# Reading a minibinder interface on thymidylate synthase

A valine stands out from a strand of thymidylate synthase, offering a hydrophobic foothold between a glycine and a run of lysines. The starting design, an 88-residue minibinder, lies across it.

Target sequence: MEIDKLLTFKKREELREWLLANSTTEKYCWVIVTIKPKLDTLLYLDVVEEALCFGWIDGVKKKLSETQTAQRLSPRAKKSPWTELNKERVRRLEKLGLMTDEGRKILPSDIYQPFKIDSVIEEKLKEDQQIYENFMAFPDLYRRIRIDTIQTNKKDAVLFESRLAKLIEQTKANKQYGAWHDNGRLIEDSIE

Starting binder sequence: DEELKDLEVYPFNYGRSGNPAYVVVIDKHGNIYYLKPSDFDPDDLKEDGTPSKEILKKRRRISEETLEKMIEAKTLDEIEELVEEEEQ

Here is the predicted structure of the unmutated complex.
Amino acid sequence: MEIDKLLTFKKREELREWLLANSTTEKYCWVIVTIKPKLDTLLYLDVVEEALCFGWIDGVKKKLSETQTAQRLSPRAKKSPWTELNKERVRRLEKLGLMTDEGRKILPSDIYQPFKIDSVIEEKLKEDQQIYENFMAFPDLYRRIRIDTIQTNKKDAVLFESRLAKLIEQTKANKQYGAWHDNGRLIEDSIE
Amino acid sequence: DEELKDLEVYPFNYGRSGNPAYVVVIDKHGNIYYLKPSDFDPDDLKEDGTPSKEILKKRRRISEETLEKMIEAKTLDEIEELVEEEEQ
């Protein structure tokens, strides 16, 4: 696979400037992303956040070296489903004043509505009082993210049951798992 | 582990919690394969998305044309349709 339109930026403001100029006319780009924070480079989360601000989405990525990847970005499809994680990212980006009118055009109508829990998942959690108490003591965002990763795959019974089983097992052990707070960005208005 | 050496790995994330939904691999001979979401737990992949030997056994062959369309796909539903067409 050959990569074209590979862009190197030193800071996220340069990616933002590119998106301001190009997001309504270009079909895609590739952006160099570093795995660890380093001067004059971009982090994956910075790239995803800027893409969301303009109605774009991250897709495939390719490893370029031990420290760098190429991340493909493209416009989000009109009917693309929204994860709870991306909804929460947008809610934060709005509060920070970073969303653009272009990004707002493709937001789902339910972005500010309460998260709805699938009844099968909720009933399963309630089967054991200790599990349910452990789960309800976890942070609200964690609970929404974990449930969202399960219930959005209800059509795939193997995947749904596997992910639900993991949630039950980890909750019984009073353990959280998986990424859910974007390295702290989503649990408080962290500047870093 | 000759199969894991020189393996090109292409995770497809689509804004998920840092976890890929699909993974495409290309071996040293240029054979192209994919792994679908039910083939793996994302927590069992290496940080760069590289599957273990056990996960890799579930791989399915795809054409270069299908991979090119997958790269251009805007949704996971489009990727699902593309790989289902290949299996026909």

Every structure and every effect on binding here comes from a computational prediction, and none is measured.

That valine is target Val60, and binder Tyr10, Phe12 and Ile71 gather around it. The binder's first strand and following loop form backbone hydrogen bonds with target Asp58, Gly59 and Lys61. Elsewhere, binder Asp41 and Asp43 form salt bridges with target Lys166. Each design makes replacements in the running best, initially this starting binder.

## Design 1

The sequence containing p.Tyr10Trp and p.Asp41Tyr is predicted to bind about as tightly as the start, which remains the running best. Binder Trp10 keeps the packing against target Met1, Val60 and Lys62, reaching Trp30 but losing the hydrogen bond to Lys62. Binder Tyr41 trades a salt bridge for packing against target Lys166 and hydrogen bonds to Ser162. Gains and losses may cancel.

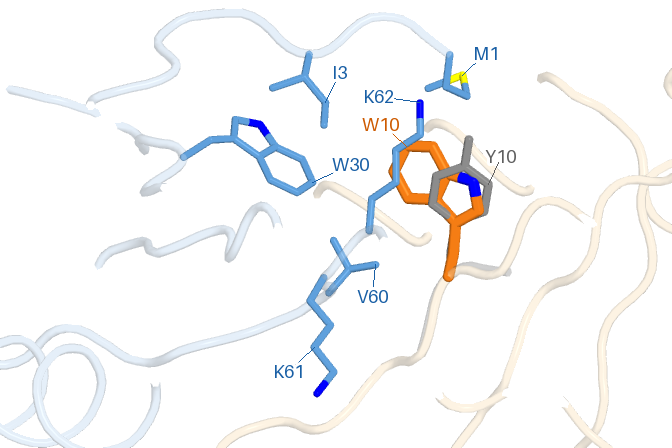
The p.Tyr10Trp replacement, old side chain gray and new one orange, with target residues including Met1, Trp30, Val60 and Lys62 in blue. These views use one predicted model apiece and draw its polar contacts as dashes; a bond that most other predictions lack is treated as absent in the text.

## Design 2

The predicted affinity of the p.Phe12Arg and p.Lys74Tyr variant decreases, so neither replacement is kept. Binder Arg12 still touches target Val60, and binder Tyr74 still meets target Ala77. However, binder Ile71 loses its backbone hydrogen bond to target Arg72. Putting a charge against the hydrophobic valine is a plausible cost, though either replacement could be responsible.

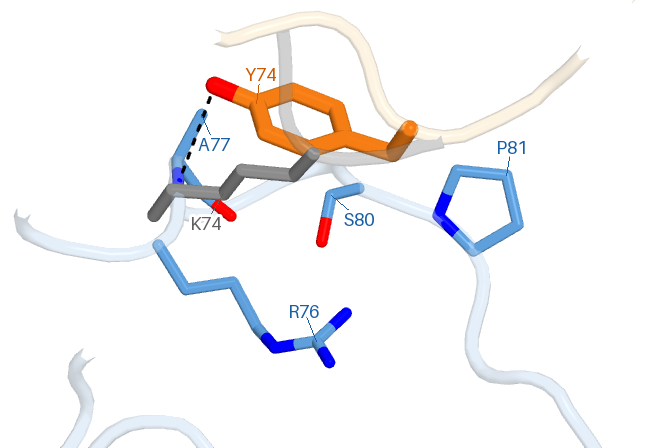
The p.Lys74Tyr replacement near target Arg76, Ala77 and Ser80, with the old binder laid onto the new pose.

## Design 3

Following p.Val9Ile and p.Asn13Gln, the complex shows improved predicted binding. Where binder Val9 only grazes the target, Ile9 pairs its backbone with target Lys63. Binder Gln13 keeps the backbone bond to target Gly59 and, being one methylene longer, reaches target Tyr44 and Lys61 with hydrogen bonds. Together they may secure both ends of the paired segment. Both enter the running best.

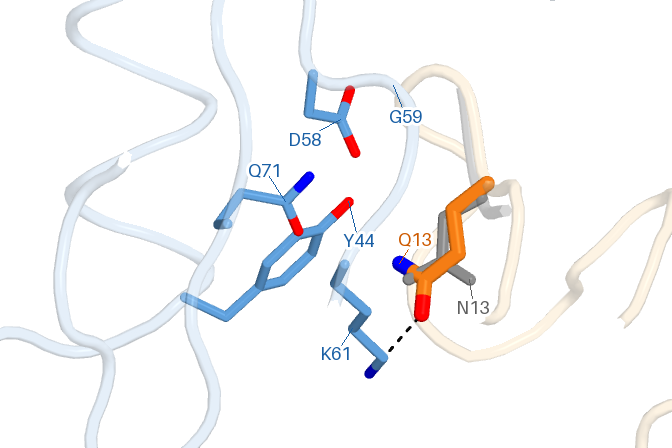
The p.Asn13Gln replacement among target Tyr44, Asp58, Gly59 and Lys61.

## Design 4

Grafting p.Tyr10Ile and p.Gly15Ser onto the running best loosens its modelled grip, and both are dropped. Binder Ile10 loses the ring's contacts with target Met1, Val60 and Lys62. In the binder loop, Ser15 lacks glycine's backbone hydrogen bonds to target Asp58 and Arg89. Isoleucine may lack reach, while serine may hinder a bend that glycine adopts easily.

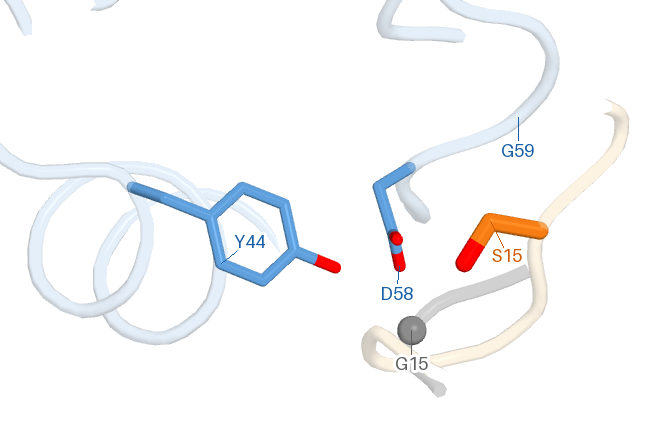
The p.Gly15Ser replacement near target Tyr44, Asp58 and Gly59, with the old binder laid onto the new pose.

## Design 5

The sequence containing p.Asp43Glu and p.Leu67Phe is predicted to bind more tightly and becomes the running best. Binder Glu43 preserves the salt bridge to target Lys166 and adds packing and a hydrogen bond at the backbone of target Gly178. On the binder's second helix, Phe67 brushes target Met1, where leucine has no lasting contact. Glutamate's extra reach is the more visible explanation, but it is not tested alone.

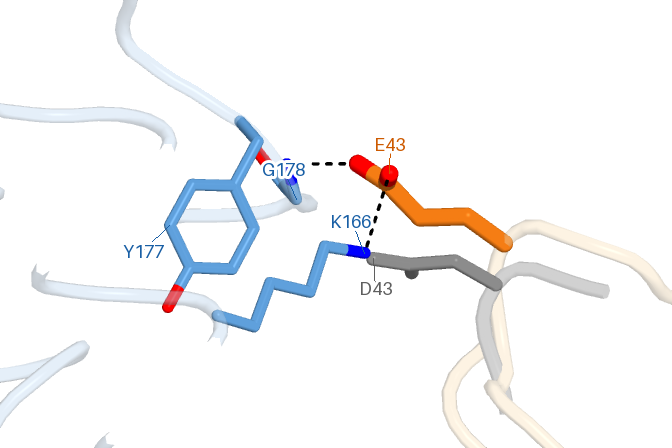
The p.Asp43Glu replacement beside target Lys166, Tyr177 and Gly178.

## Design 6

For the p.Tyr10Gly and p.Gly15Ile variant, predicted affinity falls sharply, and the running best stands. The binder cannot be placed reliably, so its new contacts are unknown. Removing the ring that covers target Val60 could cost packing, while a branched side chain could crowd the loop beside target Asp58.

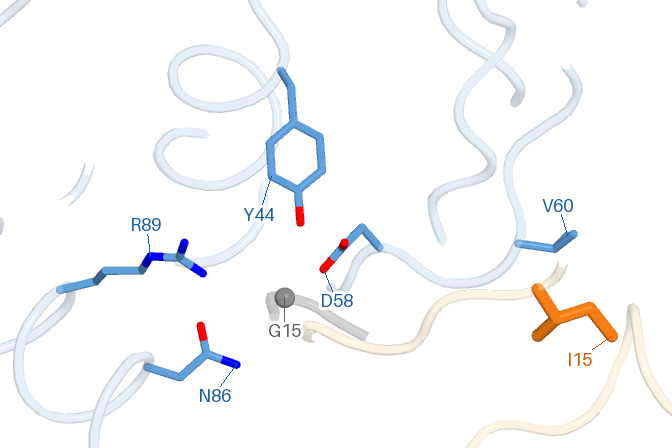
The p.Gly15Ile replacement near target Asp58, Asn86 and Arg89, with the variant laid onto the earlier pose.

## Design 7

Following p.Tyr14His and p.Asn19Arg, computed binding is essentially unchanged, and neither is retained. Binder His14 rests against target Gly59 as tyrosine does, and adds a backbone bond to target Asp58. Binder position 19, previously out of steady contact, now brings positive charge near target Arg146 and Arg163. Repulsion may offset the added bonding.

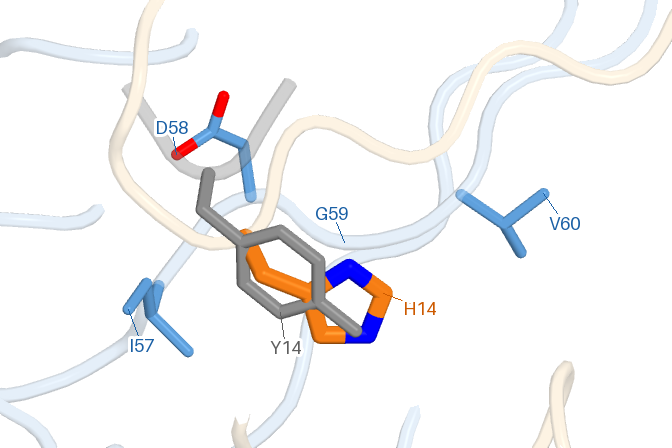
The p.Tyr14His replacement alongside target Ile57, Asp58, Gly59 and Val60.

## Design 8

Adding p.Tyr10Asp and p.Tyr14Glu to the running best greatly weakens its predicted grip, so both are discarded. No dependable arrangement of the complex emerges. The binder's rings against target Val60 and Gly59 give way to carboxylates, which are costly to withdraw from water and probably suit these packing sites poorly, despite nearby lysines.

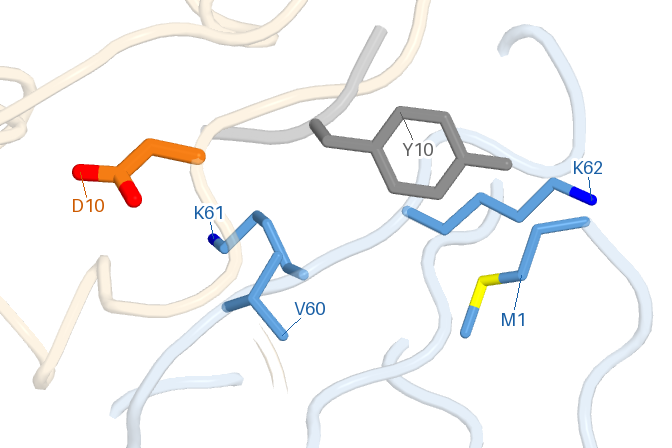
The p.Tyr10Asp replacement near target Met1, Val60 and Lys62, with the variant laid onto the earlier pose.

## Design 9

The sequence containing p.Pro11Tyr and p.Thr75Glu is expected to bind with similar tightness, leaving the running best in place. Binder Tyr11 reproduces proline's backbone bond and packing with target Lys61, suggesting that the backbone matters most here. Binder Glu75 only skims target Ser80, against which threonine packs. A new salt bridge from binder Asp48 to target Lys61 may compensate.

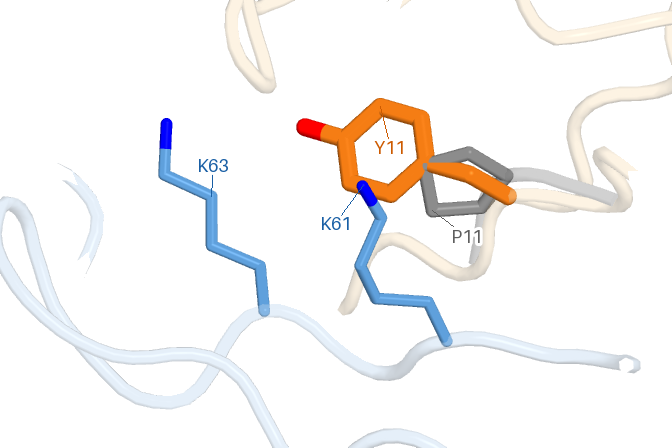
The p.Pro11Tyr replacement beside target Lys61 and Lys63.

## Design 10

With p.Gly15Ala, p.Asn19Lys and p.Glu43Arg, predicted affinity drops steeply, and none is kept. There is no trustworthy placement to inspect. Binder Ala15 may crowd the loop at target Asp58, and binder Arg43 reverses the charge that pairs with target Lys166. Binder Lys19 adds further positive charge at a previously disengaged position. Their effects cannot be separated.

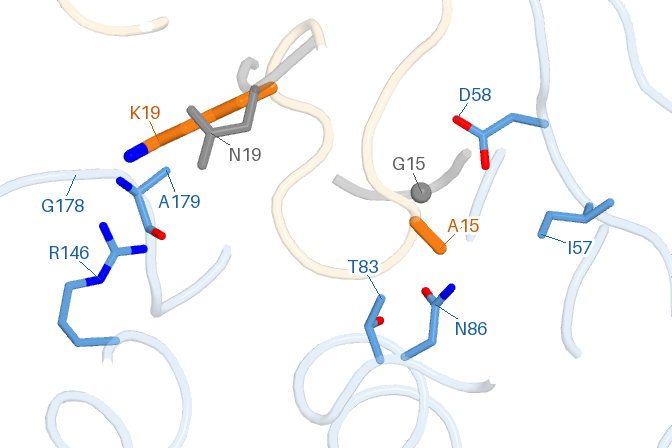
The p.Gly15Ala and p.Asn19Lys replacements near target Asp58, Thr83 and Arg146, with the variant laid onto the earlier pose.

## Design 11

Following p.Glu43Leu and p.Glu47Tyr, predicted binding is severely impaired, and both are rejected. Binder Leu43 cannot form the salt bridge to target Lys166. Binder residue 47 leaves target Ile35 for a patch including Tyr44, Leu45 and Ala179. The binder shifts, its Ile9 pairing with target Lys61 instead of Lys63. The new contacts apparently fail to repay the lost charge pair and altered strand register.

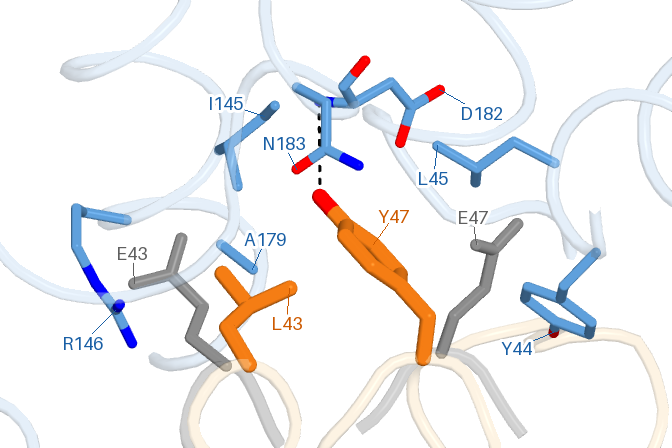
The p.Glu43Leu and p.Glu47Tyr replacements near target Tyr44, Leu45 and Ala179, with the old binder laid onto the new pose.

## Design 12

Grafting p.Glu47Arg, p.Phe67Leu and p.Ile71Val onto the running best loosens its computed grip, so none carries forward. Binder Arg47 retains only a glancing contact with target Ile35, and binder Leu67 loses touch with target Met1. Binder Val71 still packs against target Met1 and Val60. Smaller helix side chains may fill this patch less well, or arginine may sit poorly near target Lys61.

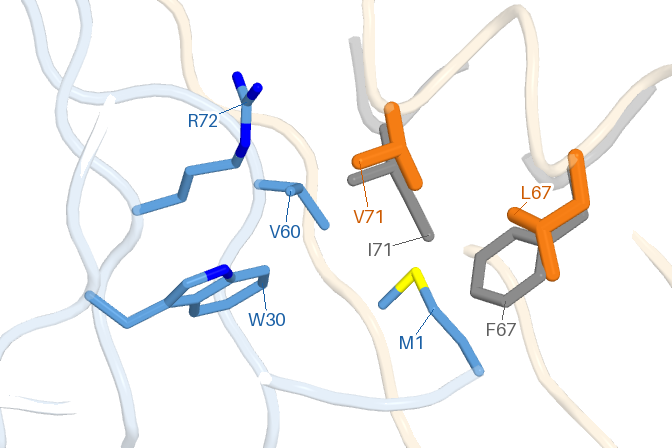
The p.Ile71Val and p.Phe67Leu replacements with target Met1, Trp30, Val60 and Arg72.

## Design 13

The p.Gln13Asn, p.Tyr14Met and p.Arg16Tyr variant roughly maintains predicted affinity and is not adopted. Binder Asn13 gives up target Lys61 but hydrogen-bonds to Tyr44, while binder Met14 preserves packing against target Gly59. Binder Tyr16 turns a like-charge encounter with target Arg163 into a hydrogen bond, which may balance the shortening at position 13.

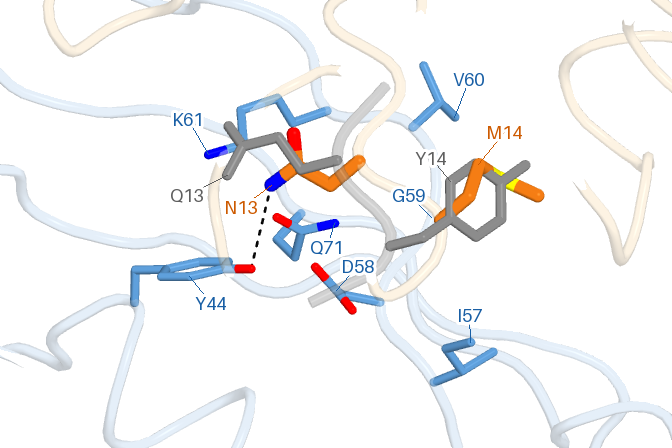
The p.Gln13Asn and p.Tyr14Met replacements with target Tyr44, Gly59 and Lys61.

## Design 14

Following p.Gln13Asn and p.Ile71Leu, modelled binding is impaired, and the running best stays. Binder Asn13 again loses target Lys61. Binder Leu71 still meets target Met1 and Val60 but loses the backbone hydrogen bond to target Arg72. Since design 13 tolerates asparagine, suspicion falls on leucine's different branching, although the accompanying replacements there could mask a cost.

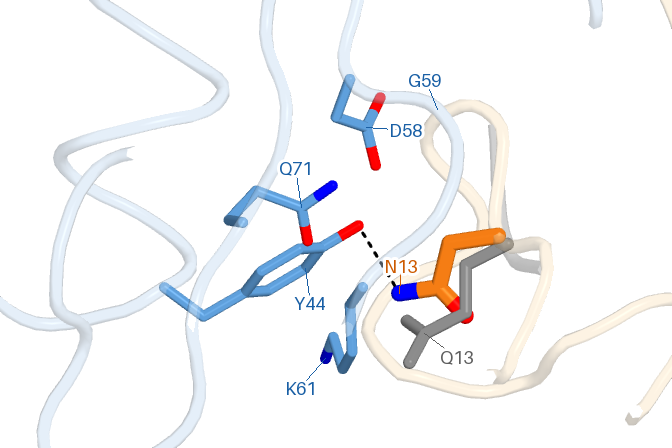
The p.Gln13Asn replacement among target Tyr44, Gly59, Lys61 and Gln71.

## Design 15

Introducing p.Phe12Pro and p.Arg16Thr greatly loosens the predicted grip, and neither survives. Binder Pro12 loses the packing against target Val60, the binder shifts, and backbone bonds to target Gly59 and Lys61 disappear. Proline lacks an amide hydrogen and restricts the backbone, so it probably disrupts pairing at this position. Binder Thr16 escapes the like charge of target Arg163 and bonds to Arg89, apparently without making up the loss.

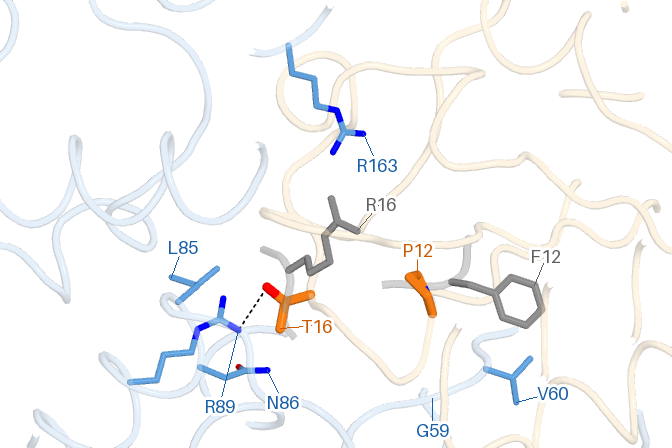
The p.Arg16Thr and p.Phe12Pro replacements near target Val60, Arg89 and Arg163, with the old binder laid onto the new pose.

## Design 16

The sequence containing p.Glu8Met and p.Asp41Glu is predicted to bind far more loosely and is set aside. Binder Met8 loses glutamate's hydrogen bond to the backbone of target Met1. Binder Glu41 bonds to target Ser162 instead of pairing with Lys166. Design 1 tolerates losing that salt bridge, so these contacts do not fully explain so large a drop.

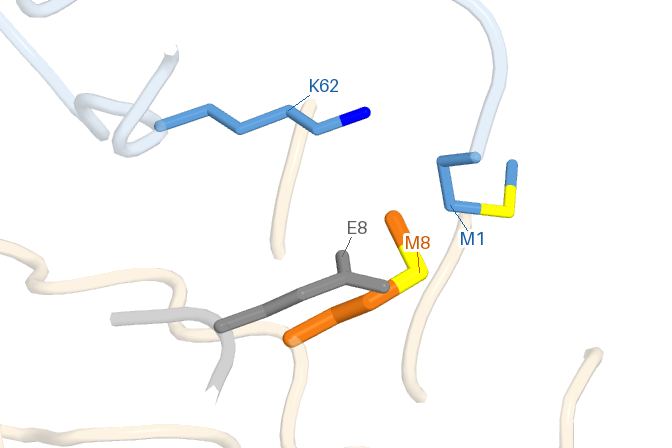
The p.Glu8Met replacement beside target Met1 and Lys62.

## Design 17

With p.Pro11Gly, p.Gly49Phe and p.Lys74Arg, predicted affinity increases, and all three join the running best. Binder Gly11 sheds proline's packing but keeps the backbone bond to target Lys61. Binder Phe49 brings a previously uninvolved loop position against target Lys61, Lys63 and Thr69, plausibly exploiting the lysines' hydrocarbon stems. Binder Arg74 stays against target Ala77 and adds a hydrogen bond to the backbone of target Pro75. Any of these could contribute.

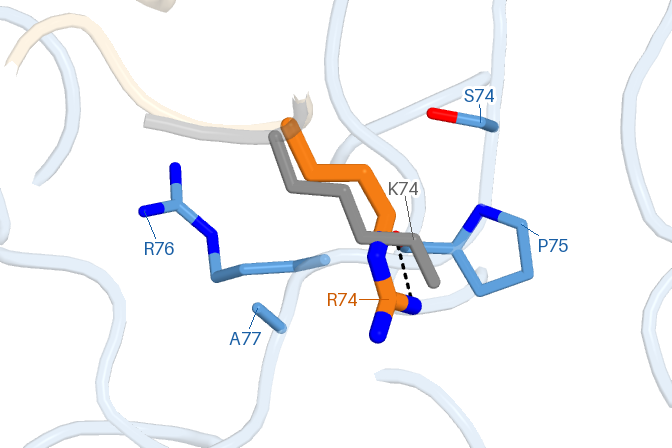
The p.Lys74Arg replacement alongside target Ser74, Pro75, Arg76 and Ala77.

## Design 18

Following p.Glu43Leu and p.Arg74Met, the complex shows impaired predicted binding, and both are dropped. Binder Leu43 and Met74 still touch target Gly178 and Ala77, respectively. Gone are the salt bridge to target Lys166 and the hydrogen bonds to target Gly178 and Pro75, suggesting that packing alone cannot replace these polar links.

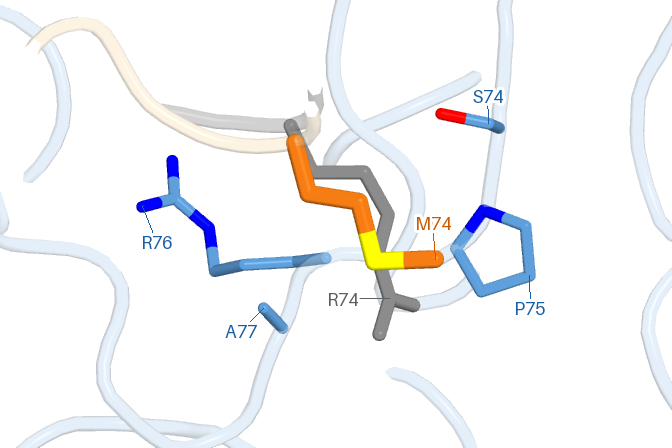
The p.Arg74Met replacement alongside target Ser74, Pro75, Arg76 and Ala77.

## The resulting binder

Design 17 is the overall best, with a confidently modelled interface and far better predicted binding than the start. It carries p.Val9Ile, p.Pro11Gly, p.Asn13Gln, p.Asp43Glu, p.Gly49Phe, p.Leu67Phe and p.Lys74Arg.

Final binder sequence: DEELKDLEIYGFQYGRSGNPAYVVVIDKHGNIYYLKPSDFDPEDLKEDFTPSKEILKKRRRISEETFEKMIEARTLDEIEELVEEEEQ

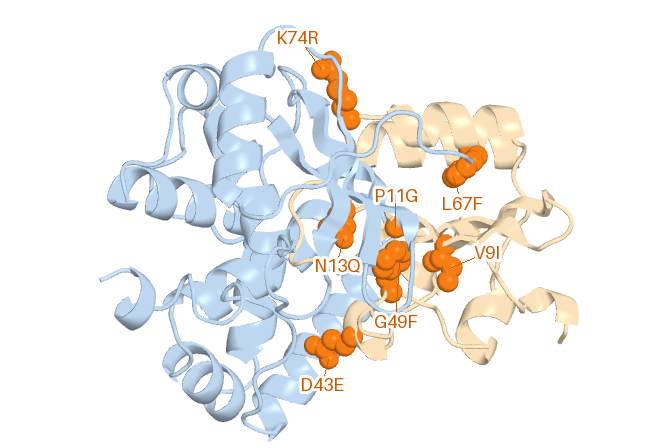
The whole final complex, target pale blue and binder pale orange, with side chains that differ from the start as orange spheres.

## What this target wants

The predictions favor a binder whose residues 9 to 13 pair with the target strand from Gly59 to Lys63. Because replacements always come in groups, individual preferences remain inferences. Around target Val60, the favored binder residues are an aromatic at 10, phenylalanine at 12 and isoleucine at 71. Isoleucine at 9 and glutamine at 13 appear to support the pairing, and every design that replaces binder Gly15 fares worse. Binder positions 11 and 14 are more accommodating.

Farther out, the predictions favor binder Glu43 against target Lys166 and Gly178, binder Phe49 over the target's lysine stems, and binder Arg74 reaching the backbone of target Pro75. They also favor leaving binder Glu8 and Asp41 together in place.

They disfavor small or charged residues in place of the rings around target Val60, proline at binder position 12, and hydrophobic or positive residues at binder position 43. New contacts appear most useful when the strand pairing stays in register.